Interviewer: The target is the bacterial ribosomal silencing factor RsfS: MNSTDLAHRISDIIFTKKGFNVLAIDLRNLVSFTDYFVICSADSDTQVKAIADQVDKVLSDEGIKCWHKEGLRALSWVLLDYVDVVVHIFKKESRDFYNLEKLWGDAPSEKMKDPLEKTAVKAK

The starting binder is a nanobody, numbered sequentially along its chain: QLQLVESGGGLVQAGGSMRLSCAASGTIINILMGWHRQAPGKQRELVAKILDGDTRYDDSVKGRFTISRDNTKNTVYLQMNSLKVEDTAVYYCAAINYISAGREYWGQGTQVTVSS

Predicted starting complex, target first:
Amino acid sequence: MNSTDLAHRISDIIFTKKGFNVLAIDLRNLVSFTDYFVICSADSDTQVKAIADQVDKVLSDEGIKCWHKEGLRALSWVLLDYVDVVVHIFKKESRDFYNLEKLWGDAPSEKMKDPLEKTAVKAK
Amino acid sequence: QLQLVESGGGLVQAGGSMRLSCAASGTIINILMGWHRQAPGKQRELVAKILDGDTRYDDSVKGRFTISRDNTKNTVYLQMNSLKVEDTAVYYCAAINYISAGREYWGQGTQVTVSS
């Protein structure tokens, strides 16, 4: 699975736990340590943990191991490092404070969409 | 603002061992530290990285190279065993921060030459 596919796969998993404002930041032309950030918001500590656990479990079941994890005690900002993609899961207040989108504003980015919303039944 | 100084490179015969050191001017606690290398005419490639207790190695060096750190000396090491001619390269120490707008700090590099 290439890094672009991995970023989209992680986004899809985040949506299954109602993560929102999911953004993929393309770092392939800017840094040497990873290809993408995937950033999302959650409303509570419980939801941050639920998203983190689901990403970890689903990817592990698919044979993709998380290399490094941060923030699992405080749950205001959780980082999951999958080498080619680094996942950032924020309580929304913490996301506004750190504002990674501004810090990486010169990188191409894509606002991700929930695949279930993409498959919504066509209205007559 | 983090300064990195590599040392320990030189000439070694194939099958030999060498240990590289990277001294940082500040704390390396919670900083992603790594070794990269660049052979003549090739692109720079990651060799090994370490963050807290987690390590990762390029497949070409797995089982032969070991990355480690000493947080009290702010120093990262690369122990290189069973060296091969294809390990010949300039080895660079890097410190990587995901958050601060792509601040990657690099050392000057140290030459490792493996003779047959």
């Amino acid at each position: 699975m290439n890094s672009t596919d991995l970023a989209h796969r992680i986004s899809d998993i985040i949506f299954t736990k109602k993560g929102f404002n999911v953004l993929a930041i393309d770092l392939r032309n800017l840094v040497s340590f990873t290809d993408y950030f995937v950033i999302c918001s959650a409303d509570s500590d419980t939801q941050v943990k639920a998203i983190a656990d689901q990403v970890d479990k689903v990817l592990s079941d698919e044979g993709i191991k998380c290399w490094h994890k941060e923030g699992l005690r405080a749950l205001s900002w959780v980082l999951l490092d999958y080498v080619d993609v680094v996942v950032h899961i924020f309580k929304k207040e913490s996301r506004d404070f750190y504002n990674l989108e501004k810090l990486w504003g010169d990188a191409p980015s894509e606002k991700m969409k929930d695949p279930l919303e993409k498959t919504a039944v066509k209205a007559k | 603002q983090l300064q990195l100084v590599e040392s320990g490179g030189g000439l070694v015969q194939a099958g030999g061992s060498m240990r590289l050191s990277c001294a940082a001017s500040g704390t390396i606690i919670n900083i992603l530290m790594g070794w990269h290398r660049q052979a003549p005419g090739k692109q720079r490639e990651l060799v090994a990285k370490i963050l807290d207790g987690d390590t990762r190695y390029d497949d070409s060096v797995k089982g032969r190279f070991t990355i480690s750190r000493d947080n009290t000396k702010n120093t990262v090491y690369l122990q290189m065993n069973s060296l091969k001619v294809e390990d010949t390269a300039v080895y660079y120490c890097a410190a990587i921060n995901y958050i601060s707008a792509g601040r990657e700090y690099w050392g000057q590099g140290t030459q490792v030459t493996v003779s047959s």

Where do they meet?

Designer: On the target strands carrying W67, H68, L79 and D81, and on a neighboring loop carrying V31, S32 and F33. The binder's CDR1 and CDR2 loops gather around target W67, while CDR3 reaches both the strands and the loop. Every structure and binding outcome here is a computed prediction, not a measurement.

Interviewer: What does I99L do in CDR3?

Designer: It ranks about the same, so the start remains the running best. Isoleucine only grazes target W77, whereas leucine rests against target E70, and binder E104 adds packing with target S32. The shift brings no clear advantage.

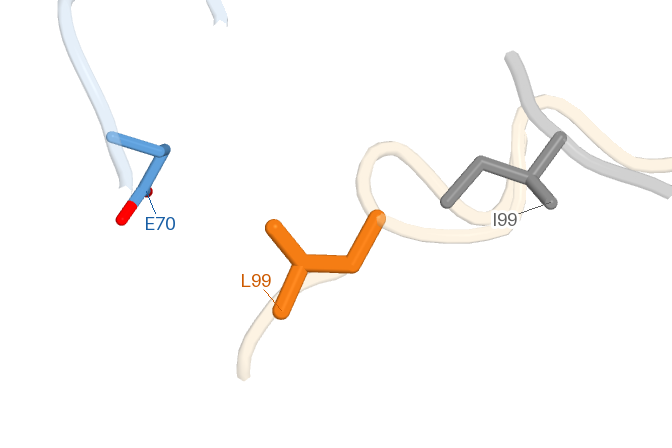
I99L near target E70, with the old binder laid onto the new pose, the old side chain gray, the new one orange and target residues blue. In every panel, a dashed line is a polar contact in that particular model; a bond that most other predictions lack is treated as absent in the text.

Interviewer: And L51G, in CDR2?

Designer: The calculation strongly disfavors it. Leucine lies against target W67 and H68, and with glycine the binder cannot be placed reliably. Removing the side chain probably uncovers those rings and may loosen the loop.

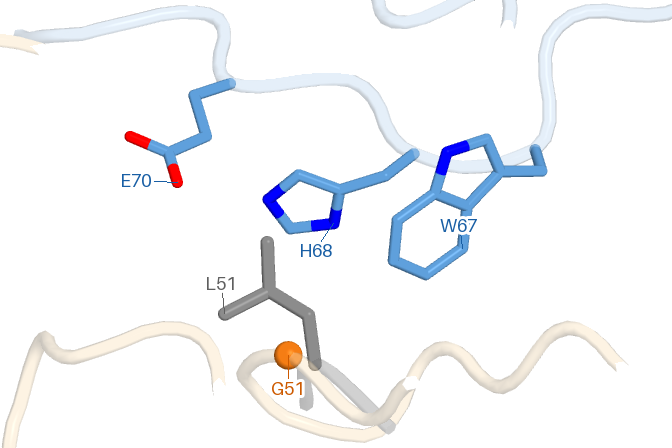
L51G with target W67, H68 and E70.

Interviewer: How does K49M fare in the same loop?

Designer: It ranks far worse. Lysine contacts target W67, while the methionine candidate has no dependable binding geometry. Methionine is similarly long and flexible, so the charged tip may matter, perhaps because aromatic rings attract cations.

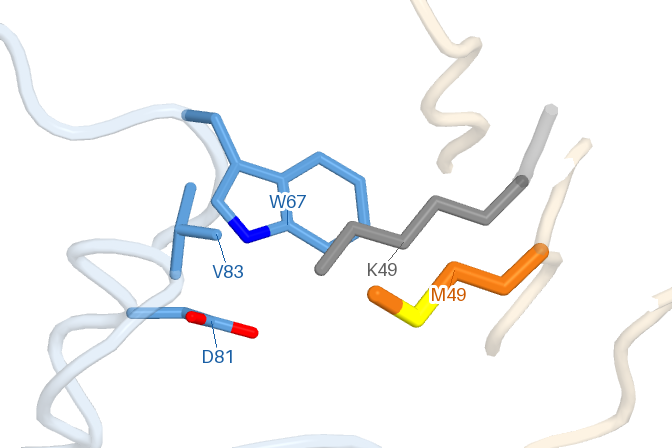
K49M with target W67, D81 and V83.

Interviewer: What about R56E, also in CDR2?

Designer: It is predicted to destabilize the complex greatly. Arginine lies along target W67 and V83, and glutamate leaves the docking uncertain. The substitution both shortens the side chain and reverses its charge, and either could be responsible.

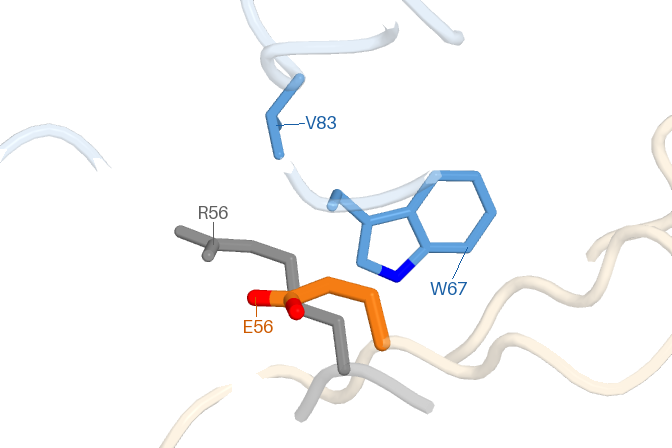
R56E beside target W67 and V83.

Interviewer: What happens with L32F in CDR1?

Designer: That candidate ranks far worse. Leucine touches target W67, but no convincing arrangement emerges with phenylalanine. Both are hydrophobic, which suggests that the rigid ring is too bulky here.

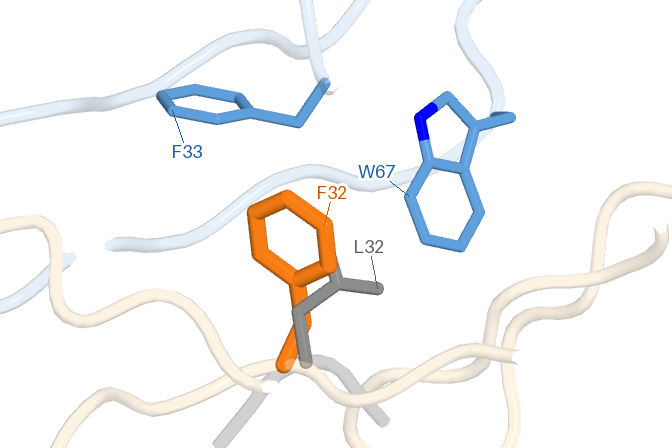
L32F with target F33 and W67.

Interviewer: And T55Y, in CDR2?

Designer: The ranking is essentially unchanged, and threonine stays. Either residue makes a backbone hydrogen bond to target W67, which plausibly explains the tolerance. Binder E104 also gains packing against target S32, without evident benefit.

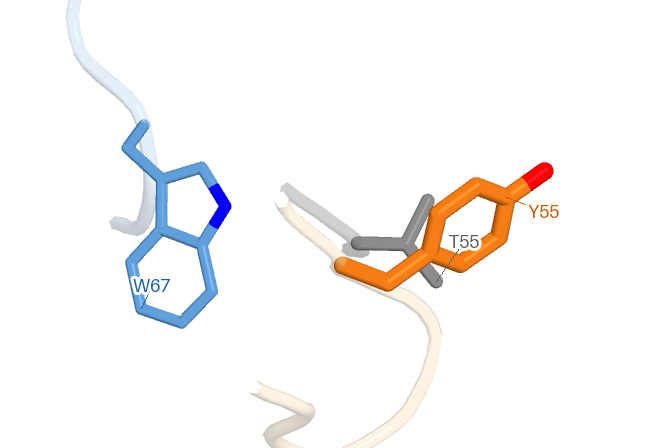
T55Y beside target W67.

Interviewer: How does E104L do in CDR3?

Designer: It is heavily disfavored by the calculation. Glutamate sits against target V31 and F33 and hydrogen bonds to both the side chain and backbone of target S32. With leucine the binder's placement is unresolved, probably because a hydrocarbon cannot replace those bonds.

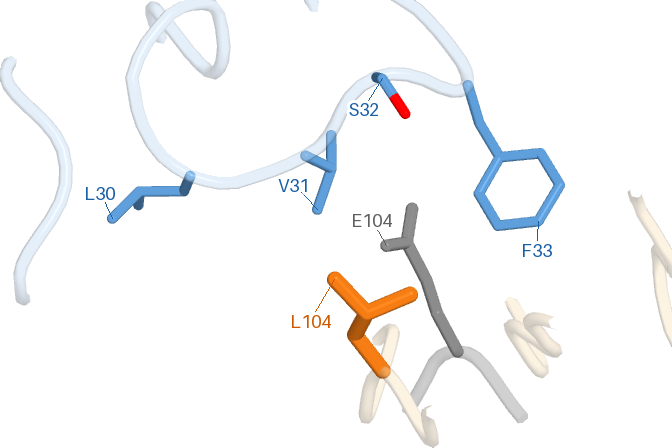
E104L with target L30, V31, S32 and F33.

Interviewer: What about D54L in CDR2?

Designer: It ranks far below the running best. Aspartate contacts target W67 and hydrogen bonds to target H68, while leucine yields no trustworthy complex. Their shapes are similar, so the lost polar group is the likely cause.

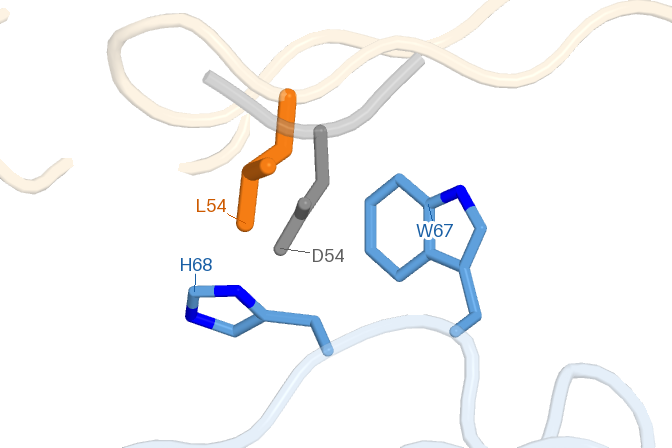
D54L beside target W67 and H68.

Interviewer: And L32F+A101F, across CDR1 and CDR3?

Designer: The pair is predicted to destabilize the complex severely. Beforehand, binder L32 meets target W67 and binder A101 just brushes target L103 and W104. Afterward, the binding mode is uncertain. Since L32F alone already ranks far worse, the effect of A101F cannot be separated.

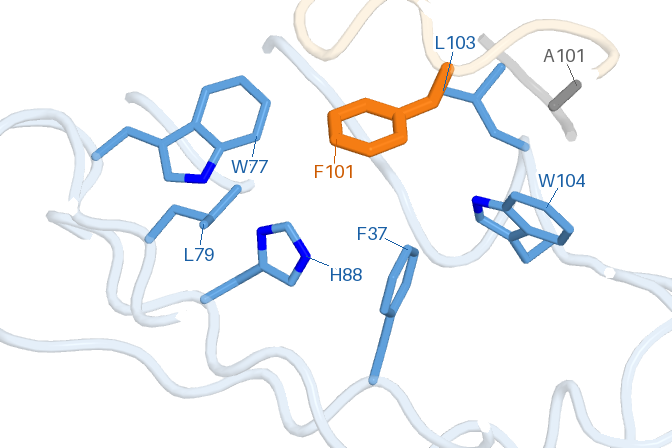
A101F, with the variant laid onto the earlier design's pose, among target F37, W77, L79, H88, L103 and W104.

Interviewer: What does D54Y give?

Designer: Another far worse ranking, with no settled position for the binder. Tyrosine can hydrogen bond, but its hydroxyl lies much farther out. Together with D54L, this suggests that target W67 and H68 suit a short, polar partner here.

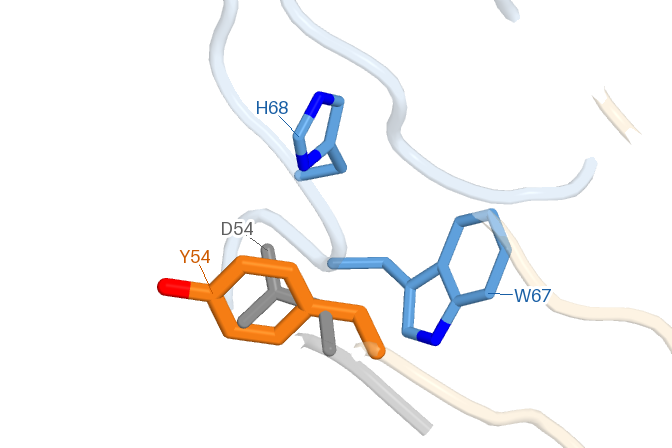
D54Y beside target W67 and H68.

Interviewer: How about Y98G in the binder's CDR3?

Designer: The calculation disfavors it by a wide margin. The tyrosine ring covers target L79, and the residue hydrogen bonds to target D81. Glycine has neither ring nor hydroxyl, which may be why no reliable interface is predicted.

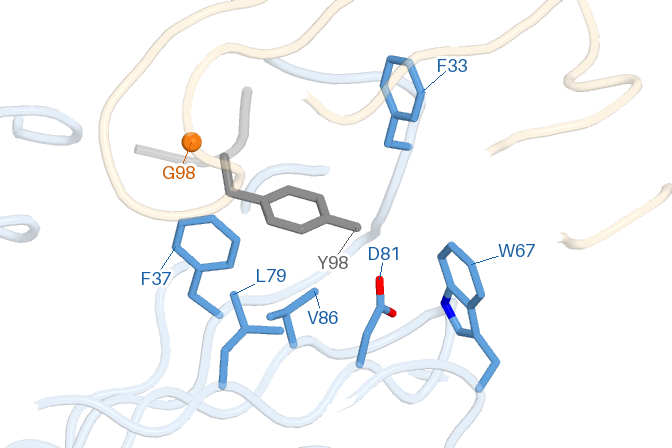
Binder Y98G with target F33, F37, W67, L79, D81 and V86.

Interviewer: And I96L, in the same loop?

Designer: It is predicted to stabilize the complex greatly and becomes the running best. Isoleucine contacts target F33, and leucine keeps that contact while reaching target W104. Binder L46 now meets target F33 too, and binder E104 adds packing with target S32 and a hydrogen bond to the target F33 backbone. Moving the side chain's branch outward seems to seat this whole target loop better.

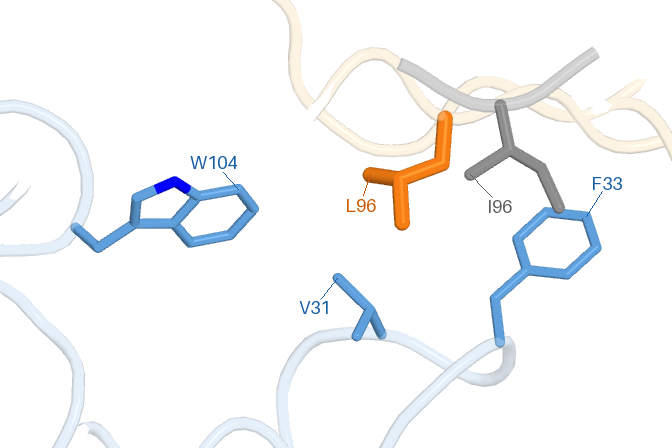
I96L with target V31, F33 and W104.

Interviewer: On that background, what does I99F do?

Designer: It ranks better and is carried forward. Both residues lie against target W77, while binder R103 loses its contact with target W104 and its salt bridge to target D106. A broader ring may cover the hydrophobic surface better, but the contacts alone do not explain the gain.

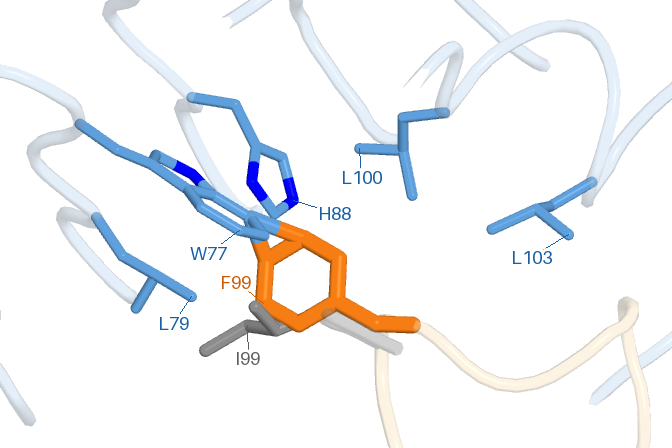
I99F with target W77, L79, H88, L100 and L103.

Interviewer: What about L32V+F99L?

Designer: The calculation favors the pair, making it the running best. Binder L32 touches target F33 and W67 at this stage, and the smaller valine keeps only F33. Binder L99 retains target W77 and adds target F90 and Y98. That wider hydrophobic contact may help, but neither substitution is isolated here, and leucine at 99 makes no clear difference in the starting design.

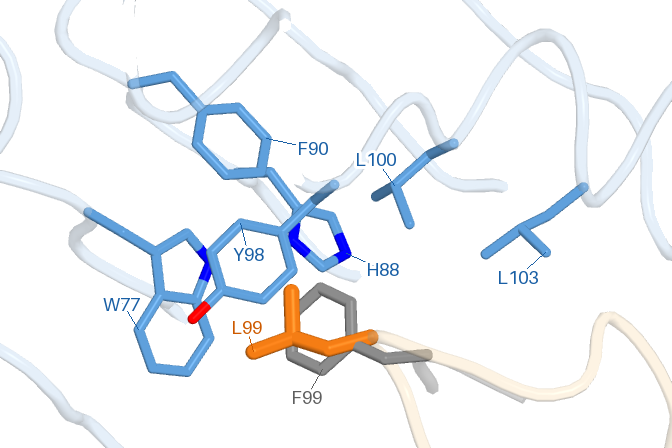
F99L with target W77, H88, F90, Y98, L100 and L103.

Interviewer: How does G34I fare in CDR1?

Designer: It ranks far worse and is dropped. Glycine lies just within reach of target F33, and with isoleucine the model finds no secure fit. A branched side chain probably takes space that the target ring needs.

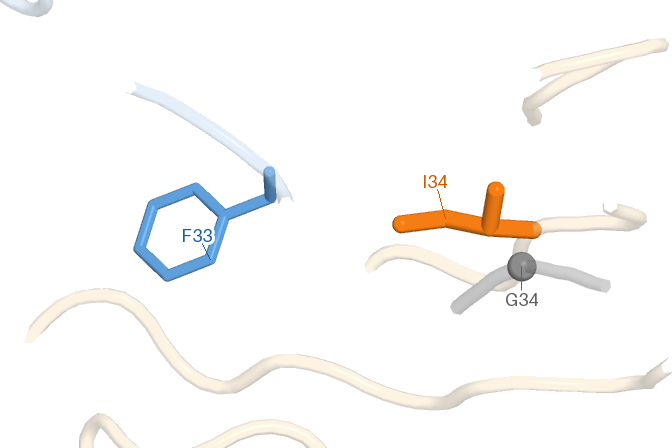
G34I beside target F33.

Interviewer: And K49M on the present running best?

Designer: It is again strongly disfavored. Methionine keeps lysine's contacts with target F33 and W67, and binder R103 regains its salt bridge to target D106. However, binder H36 loses its hydrogen bond to target S32, and binder L96 and Y98 lose packing against target V31 and D81, respectively. Lysine appears to help position the wider interface.

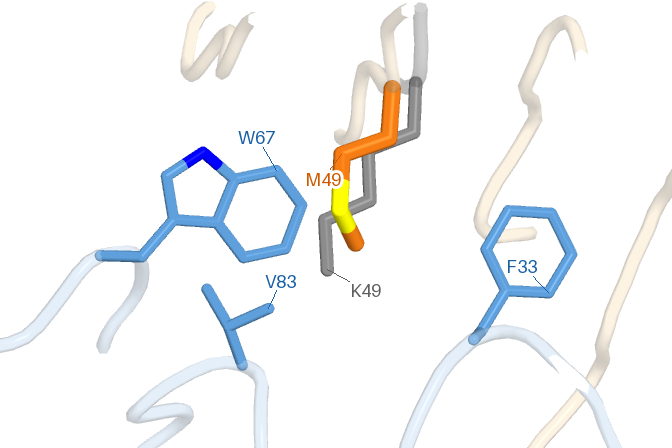
K49M with target F33, W67 and V83.

Interviewer: What does R103K do in CDR3?

Designer: It ranks about level, so arginine stays. Both side chains are positive and only skim target W104, consistent with a peripheral position.

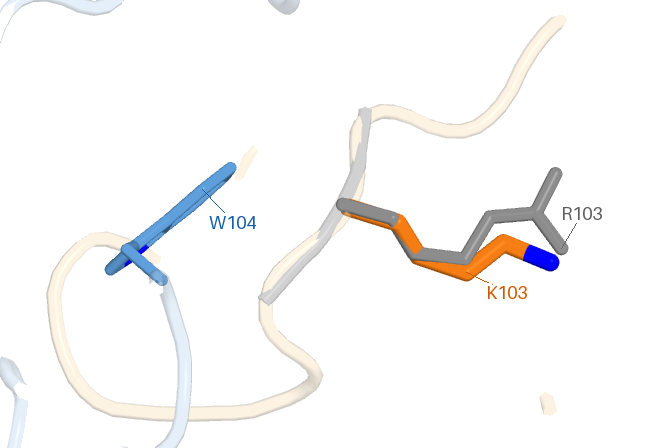
R103K beside target W104.

Interviewer: And T55M?

Designer: The calculation is largely indifferent, and threonine is retained. The backbone hydrogen bond to target W67 persists, as it does with tyrosine, so the side chain seems to matter little.

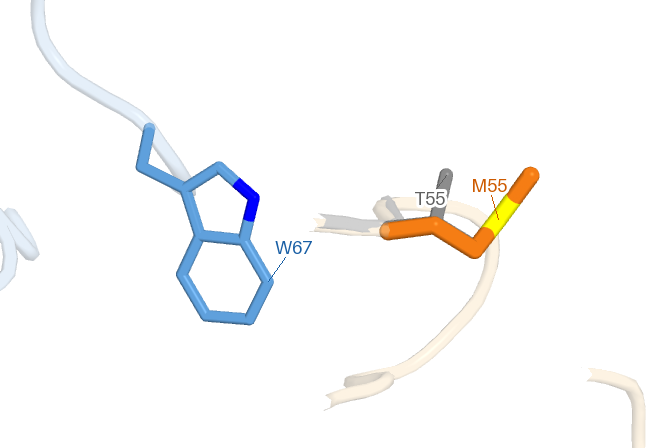
T55M beside target W67.

Interviewer: Which candidate ranks best overall?

Designer: The one carrying L32V+I96L+I99L. It ranks far better than the start, and its interface is predicted with confidence. Its sequence is: QLQLVESGGGLVQAGGSMRLSCAASGTIINIVMGWHRQAPGKQRELVAKILDGDTRYDDSVKGRFTISRDNTKNTVYLQMNSLKVEDTAVYYCAALNYLSAGREYWGQGTQVTVSS

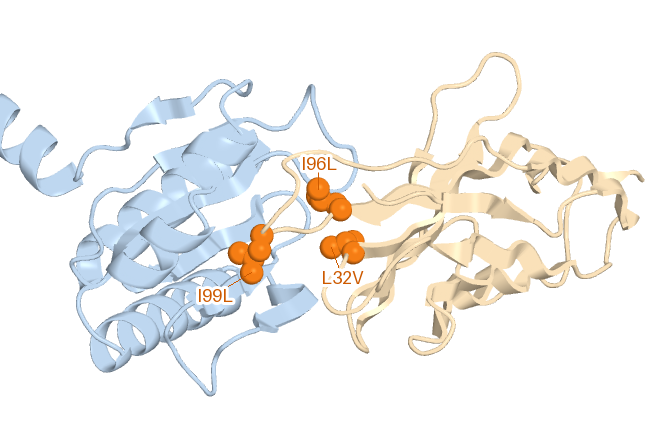
The whole final complex, with the target pale blue, the binder pale orange and the side chains changed by L32V+I96L+I99L as orange spheres.

Interviewer: What does this target want from a binder?

Designer: The predictions favor a close-fitting pocket for target F33, lined by binder V32, H36, L46, K49, A94 and L96, with leucine much preferred to isoleucine at 96. Beside it, they favor polar partners for the target loop: binder E104 and H36 both hydrogen bond to target S32.

Around target W67 and H68, they favor lysine at binder position 49, hydrophobic leucine at 51, short, polar aspartate at 54 and long, positive arginine at 56. In CDR3, binder Y98 supplies a ring for target F37, L79 and V86 and a hydrogen bond for target D81, while a hydrophobic residue at 99 covers target W77.

Binder position 55 tolerates varied side chains, and 103 accepts either arginine or lysine. The predictions argue against added bulk at binder 32 or 34, glycine at 51 or 98, charge reversal at 56, and hydrophobic replacements for the charged residues at 49, 54 and 104, even beside aromatic target residues.